Target, the nuclear hormone receptor family member nhr-6 from Rhabditida (identified by orthology to a C. elegans protein, and possibly a single domain): MFNDRITSGPSGLQSTTASSDPFGEDKLCAVCSDRAVCQHYGARTCEGCKGFFKRTVQKKAQYVCTGNKNCTIDKRFRSRCQYCRFQKCIAVGMVKEGKL

Starting design, an 88-residue minibinder: NKEFEKIKKKIEDKVEEFEDDVNQYNELRTVKLKKLIKKKEKSKKSDKKEIKLARKILRIIKKIRKAIDKFKLRLEIKFKKIKKILNQ

Co-folded model of the target and the binder:
């Protein structure tokens, strides 16, 4: 885990962030498709989903879905079902820092 | 302008935290109350007063959600007015 940062390389110029951003499509929150400028907890997310995931993990919150556990999560409706929002956070790979 | 956006984001995060806390509690109660009503309605000896109370509580939970939605809308309108003033 040491090192490699020294870049041999490759271009490590700025963007080794190899995340080839094609015209901004990669700038969407993986959970709700709101605008997202960077990764949080291992996934590209907006500030709202970052905060939601953090609070949920810290409080060990357990939500219930009053529908069928497949609610649509987008910017307008992400707050309507905390259960499905959190499930989508997990599905896109969010993890609490330091527990990897 | 950038200071306003920073404050706005902090307030919006706190409001969402409050909404999450309320919903966590009320959605669990909603599930339990709906199960109670369903079980009591299948029993022919059901307590009518208990069913009526449970339904009243469900209506109150729906009103609380609507109140939070209205508060968020009013807050958004106020933020837009403040931003308009700051841009003049």
């Amino acid at each position: 885990m040491f090192n490699d940062r020294i870049t041999s390389g490759p271009s490590g110029l700025q963007s080794t962030t190899a995340s080839s951003d094609p015209f901004g499509e990669d700038k969407l929150c993986a959970v709700c498709s709101d605008r997202a400028v960077c990764q949080h907890y291992g996934a590209r997310t907006c500030e709202g989903c970052k905060g939601f995931f953090k609070r949920t993990v810290q409080k060990k919150a357990q939500y219930v879905c009053t529908g069928n556990k497949n609610c649509t999560i987008d910017k307008r409706f992400r707050s309507r079902c905390q259960y499905c929002r959190f499930q989508k956070c997990i599905a896109v790979g969010m993890v609490k820092e330091g527990k990897l | 302008n950038k200071e306003f956006e920073k404050i706005k984001k902090k307030i919006e995060d706190k409001v969402e935290e409050f909404e999450d806390d309320v919903n966590q509690y009320n959605e669990l109660r909603t599930v339990k109350l709906k199960k109670l009503i369903k079980k009591k309605e299948k029993s022919k000896k059901s307590d009518k007063k208990e069913i009526k109370l449970a339904r009243k509580i469900l209506r109150i939970i729906k009103k609380i959600r609507k109140a939070i939605d209205k508060f968020k809308l009013r807050l958004e309108i106020k933020f837009k007015k403040i931003k308009k003033i700051l841009n003049q």

The site is rich in positive charge. Target helices supply R55, K59, R78, R80 and R85, alongside E47, F52, S79 and Q82, while loops contribute A61 to T66 and K75 to F77. The binder lays its first helix across this surface, with its second helix near target R80. Every structure and binding outcome described here is computed, not measured. Each variant edits the template, meaning the best design so far, and is judged against it.

The first variant carries E17→R. In the first helix, binder E17 rests against target R55 and forms a salt bridge with target K59. The prediction flags this variant as probably binding more loosely than the template. No reliable bound structure emerges, so new contacts are unknown, but an arginine here would likely be repelled by both former partners.

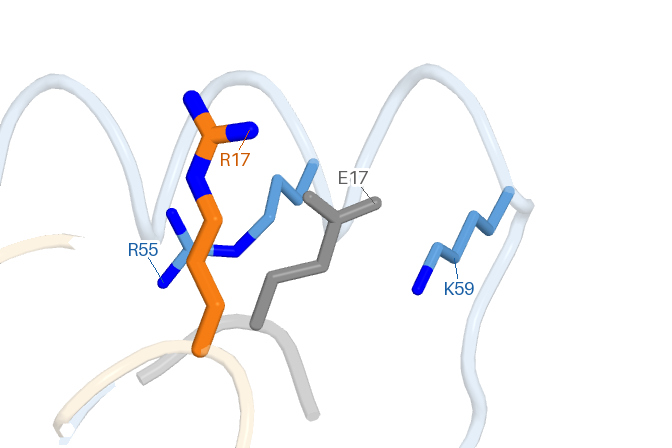
E17→R beside target R55 and K59, with the old side chain gray, the new one orange and target residues blue. Each close-up shows one of several predicted models, with close polar atoms joined by dashes; only those that persist from model to model count as bonds in the text.

Next, D13→R is paired with E19→N. Binder D13 forms a salt bridge with target R55, whereas E19 only grazes target S79. Together the edits are predicted to reduce affinity, and the binder's placement becomes uncertain. Reversing the charge beside R55 is a plausible cause, although the two effects cannot be separated.

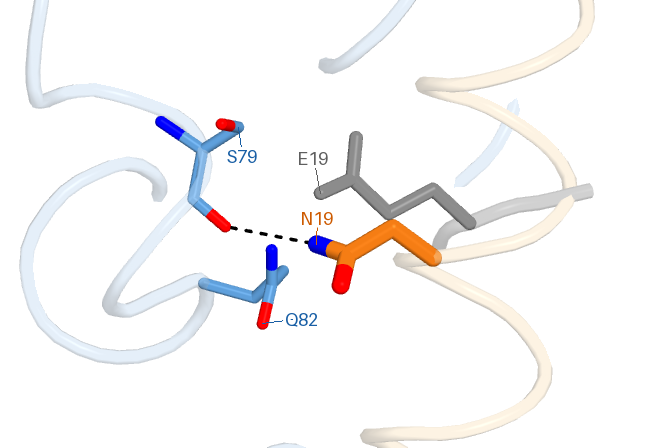
E19→N with target S79 and Q82.

Another variant combines E19→I with K40→L. Both positions lie in the first helix, where E19 brushes target S79 and K40 has no lasting partner. Predicted binding surpasses that of the template. I19 still only brushes S79, and L40 makes no steady contact. Elsewhere, binder D20 and Q24 gain backbone hydrogen bonds to target Q82, and binder T30 meets target T66, while binder N23 stops leaning on Q82. The helix may be seated slightly differently, but neither edit can be credited alone. Both enter the template.

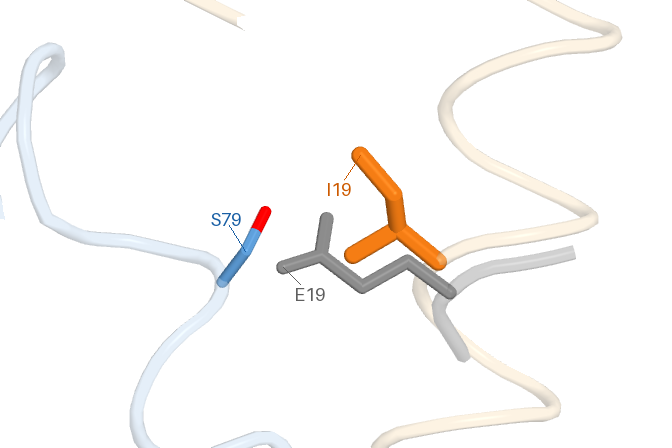
E19→I next to target S79.

D69→V alters the second helix, where binder D69 lies against target F77 and pairs with target R80. The variant is modelled as a looser binder than the template. Valine keeps the F77 contact but cannot form the salt bridge. Binder R65 also loses its packing against R80, and binder D13 its bridge to target R55. The aspartate likely serves to offset the positive charges gathered around R80.

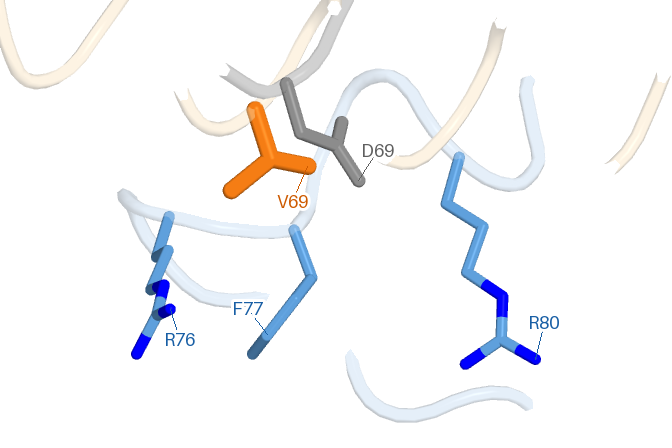
D69→V among target R76, F77 and R80.

K9→G and E16→G come together. Binder K9 lightly touches target E47, while E16 forms salt bridges with target R55, R78 and R85. The pair is expected to lower affinity. G9 has no steady partner, G16 merely skims R55, and binder D20 loses a hydrogen bond to target Q82. The arginine cluster is deprived of an acid, and glycines may also loosen the helix.

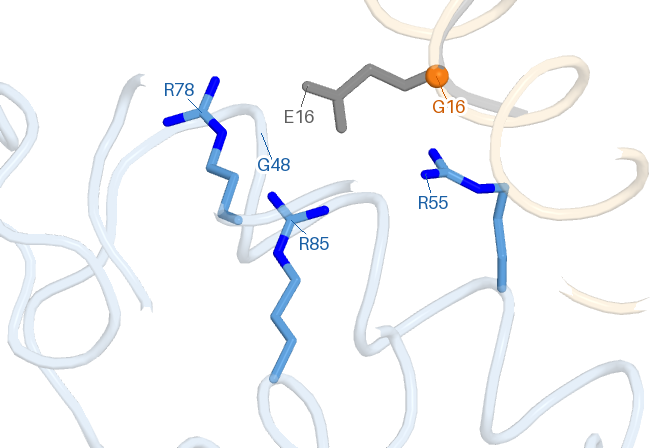
E16→G facing target G48, R55, R78 and R85.

I19→S returns to the binder residue that just reaches target S79. Modelled binding falls far behind that of the template, and no dependable complex is predicted. So slight a contact does not explain so large a loss. Perhaps the bulkier, nonpolar isoleucine supports the binder's own helical structure in a way serine cannot.

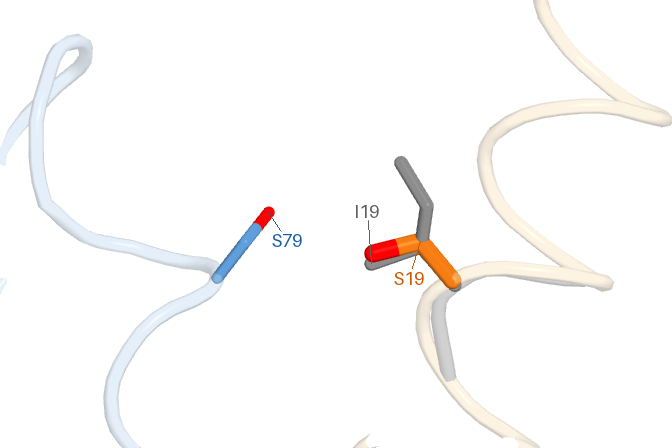
I19→S near target S79.

In the second helix, K72→L accompanies L73→D. Binder K72 hydrogen-bonds to target S79 but sits near the like charge of target R78, and L73 grazes target R76. This variant is predicted to bind less tightly than the template. L72 now lies against target R80, and D73 forms a salt bridge with it. Meanwhile, binder D13 loses its bridge to target R55, and binder D20 and Q24 lose their backbone bonds to target Q82. The new contacts seem to come at the expense of the first helix.

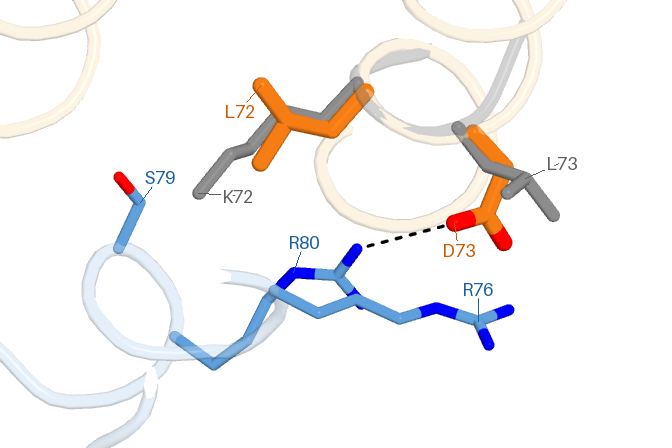
K72→L and L73→D with target R76, S79 and R80, the old binder laid onto the new pose.

The next edits are D20→Q and E76→K. Binder D20 rests on target F52, pairs with target R55 and hydrogen-bonds to target Q82, while binder E76 pairs with target K75. The combination is predicted to reduce affinity sharply, and it yields no trustworthy pose. Either edit could be responsible, since one removes a central negative charge and the other sets lysine against lysine.

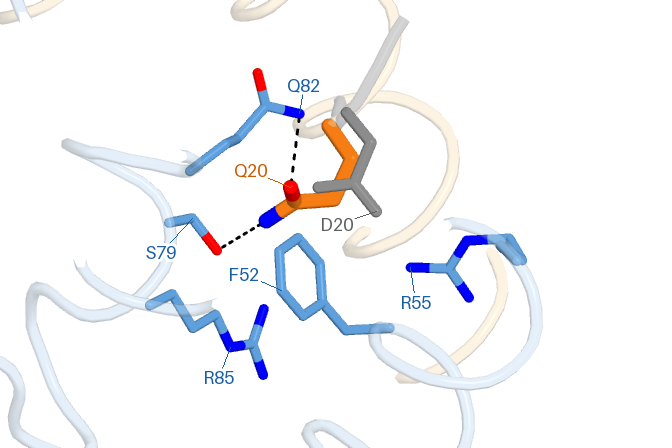
D20→Q among target F52, R55, S79, Q82 and R85.

E16→R is tested with I19→Q. Binder E16 engages target R55, R78 and R85, and I19 sits at the edge of target S79. Computed binding trails that of the template by a wide margin, with no settled placement of the binder. An arginine facing other arginines should be strongly repelled. However, a polar residue at position 19 has already proved costly alone, so both edits are suspect.

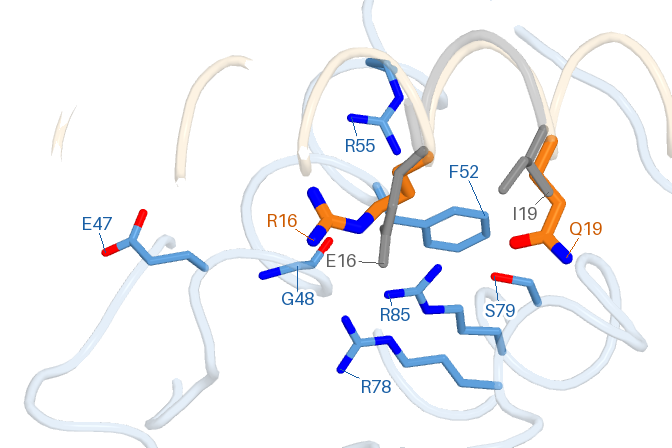
E16→R and I19→Q with target E47, G48, F52, R55, R78, S79 and R85, the variant laid onto the template's pose.

N23→Q and E27→F lie a turn apart. Binder N23 hydrogen-bonds to the backbone of target S79, and E27 to target T66. The prediction flags the variant as probably looser than the template. Both bonds give way to simple packing, Q23 against S79 and F27 against target R80. Binder D20 and Q24 find new polar contacts, but D20 leaves target F52, and binder E16 loses its bridges to target R55 and R85. The larger side chains may push the helix out of position.

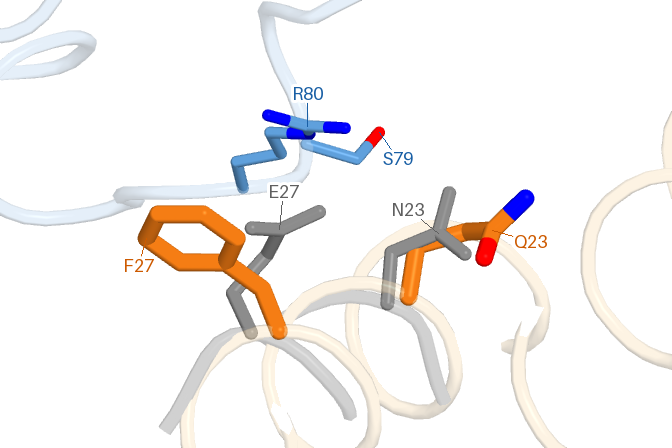
N23→Q and E27→F with target S79 and R80, the old binder laid onto the new pose.

N23→D is then combined with E76→D. Binder N23 bonds to the backbone of target S79, and E76 forms a salt bridge with target K75. These modest chemical changes are predicted to weaken binding greatly, leaving the complex poorly defined. Aspartate lacks asparagine's ability to donate a side-chain hydrogen bond to a backbone carbonyl, and at position 76 it may be too short to hold K75.

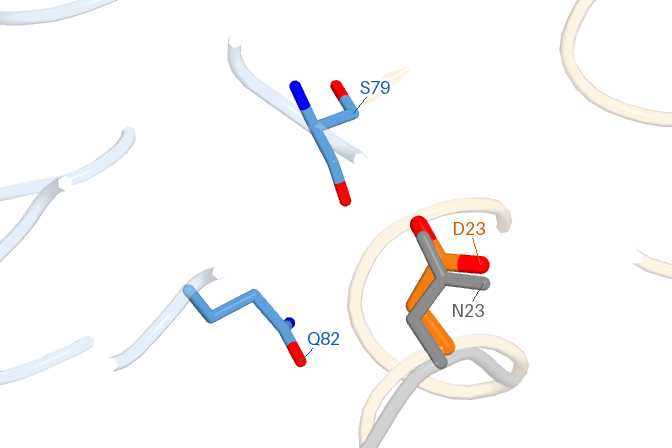
N23→D with target S79 and Q82, the variant laid onto the template's pose.

A further variant joins K72→L to E76→D, replacing the binder lysine near target R78 and S79 and the glutamate paired with target K75. Its predicted binding resembles that of the template. L72 and D76 only skim S79 and K75, respectively. Binder N23 settles against target Q82, while binder D20 and Q24 lose their backbone bonds to it. Relief of repulsion from R78 may offset the losses. Tolerance of this pair suggests, without proving, that L73→D and N23→D drove the earlier declines.

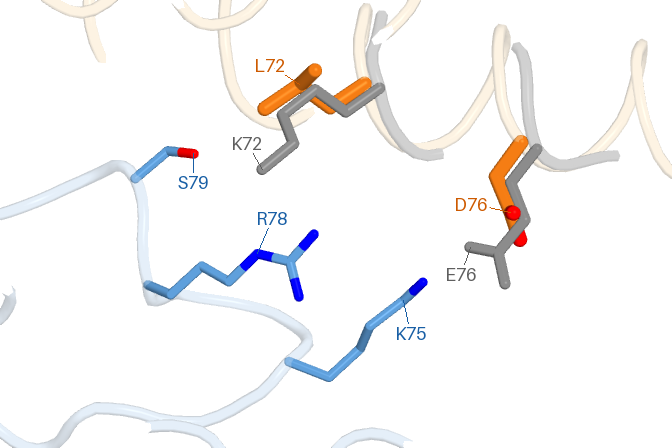
K72→L and E76→D with target K75, R78 and S79.

E16→A, made alone, trims the binder glutamate that bridges target R55, R78 and R85. The result is expected to be a weaker binder than the template. A16 retains only a faint contact with R55, binder D13 loses its own bridge to that residue, and binder D20 leaves target F52. Since alanine suits a helix well, the loss most likely reflects the missing carboxylate.

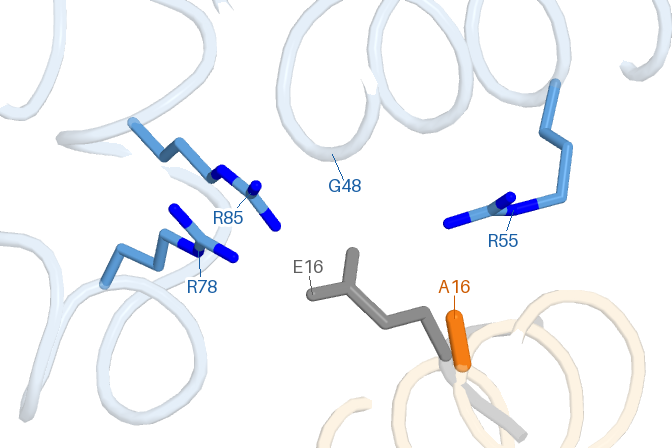
E16→A opposite target G48, R55, R78 and R85.

D20→S comes with K72→H. Binder D20 contacts target F52, R55 and Q82, while K72 bonds to target S79 close to R78. The edits are expected to cause a large drop in affinity, and no credible bound arrangement is found. Position 72 has accepted leucine in another pairing, so the loss of D20 is the likelier cause, though histidine's effect is not isolated.

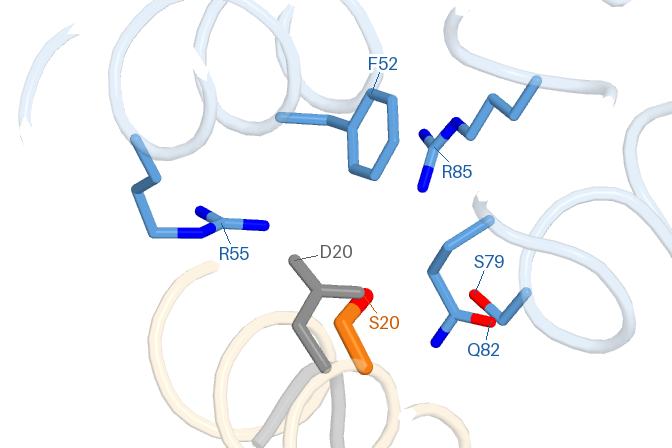
D20→S with target F52, R55, S79, Q82 and R85.

E27→N shortens and neutralizes the binder residue that hydrogen-bonds to target T66. Predicted binding far surpasses that of the template. N27 nestles against T66 and hydrogen-bonds to target Q82 and the backbone of target R80. Binder V31 also reaches T66, although binder D20 and Q24 each give up a bond to Q82. A compact amide that both donates and accepts hydrogen bonds appears to suit this spot better than glutamate or phenylalanine. The edit joins the template.

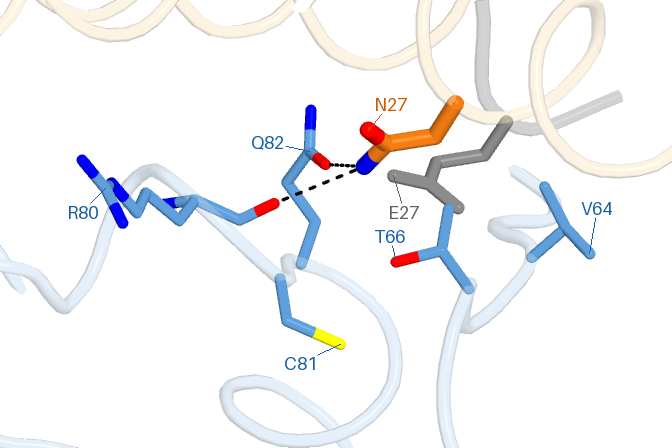
E27→N among target V64, T66, R80, C81 and Q82.

L28→W enlarges the binder residue lying against V64 in a target loop. The variant is probably indistinguishable from the template in computed affinity. W28 makes the same contact, while binder D13 loses its bridge to target R55. The position seems to have room for a large ring but little to gain from it, and leucine stays.

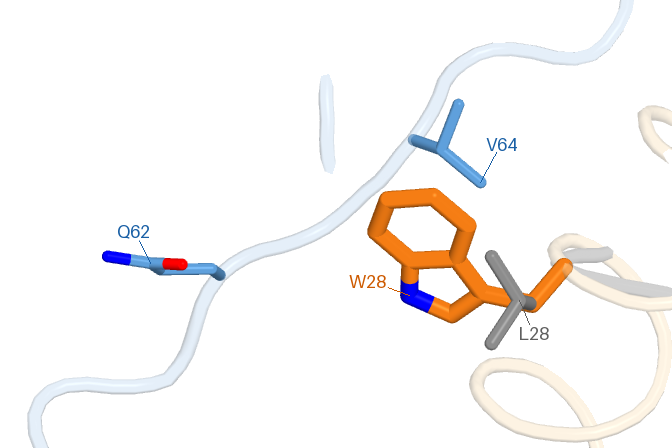
L28→W beside target Q62 and V64.

E12→V changes a first-helix residue with no persistent target contact. The edit is predicted to preserve affinity. Valine finds no partner either, which suggests that an acid matters less where it has no target charge to engage. The template keeps E12.

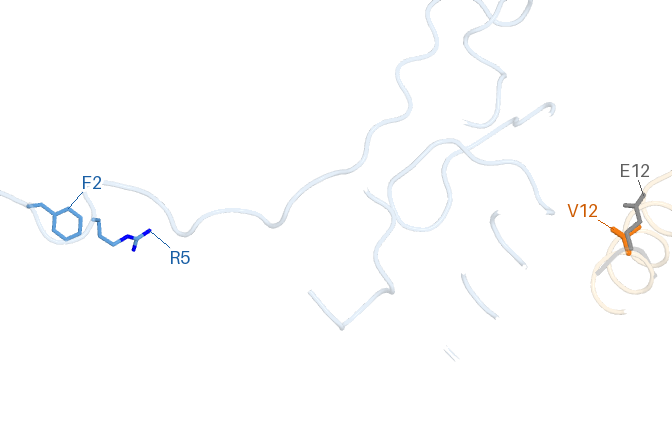
E12→V with target F2 and R5.

K9→I is paired with Y25→V. In the current template, binder K9 forms a salt bridge with target E47 but lies near target K50, and Y25 has no steady target contact. Modelled binding exceeds that of the template. I9 rests against E47, while V25 remains without a partner. Removing the repulsion from K50 may outweigh the lost bridge, but an indirect contribution from V25 cannot be excluded. Both edits are kept.

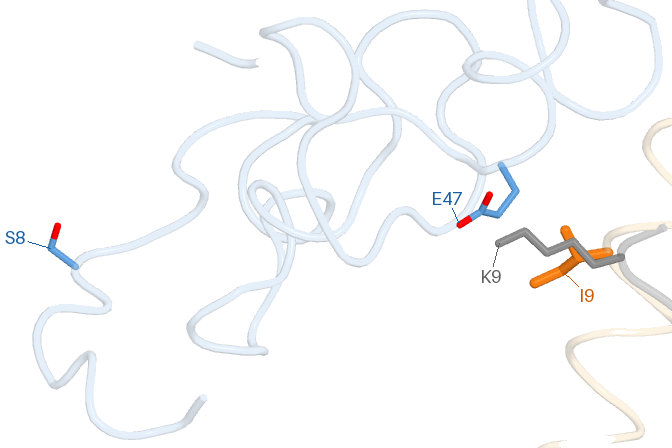
K9→I near target S8 and E47.

This last variant is the best overall. It carries K9→I, E19→I, Y25→V, E27→N and K40→L, has a confidently modelled interface, and is predicted to bind far better than the starting design.

Final design: NKEFEKIKIKIEDKVEEFIDDVNQVNNLRTVKLKKLIKKLEKSKKSDKKEIKLARKILRIIKKIRKAIDKFKLRLEIKFKKIKKILNQ

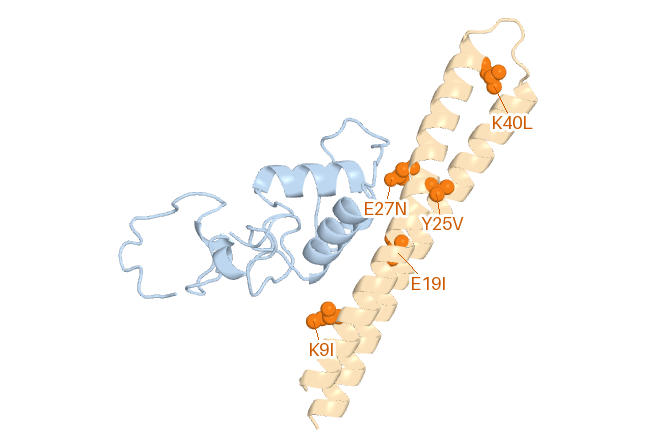
The final complex, with the target pale blue, the binder pale orange and side chains that differ from the start shown as orange spheres.

Against this target, the predictions favor an acidic stripe along the binder's first helix. Binder D13, E16, E17, D20 and D21 meet target R55, K59, R78 and R85, with D20 also covering target F52. The evidence is most direct for E16 and E17, each edited alone. On the second helix, binder D69 is favored opposite target R80, whereas positions 72 and 76 allow some change.

Further along the first helix, the predictions favor short, neutral amides. Binder N23 and especially N27 bond to the target backbone at S79 and R80, while binder Q24, L28, T30 and V31 line the target loop from Q62 to T66. Isoleucine is preferred to serine at binder position 19, and the best design also has it at position 9.

The models disfavor positive charges facing the target's basic residues, removal of the acids that pair with them, and bulkier replacements at binder positions 23 and 27, at least in combination. A new local contact is no guarantee of better predicted binding if the first helix loses its hold elsewhere.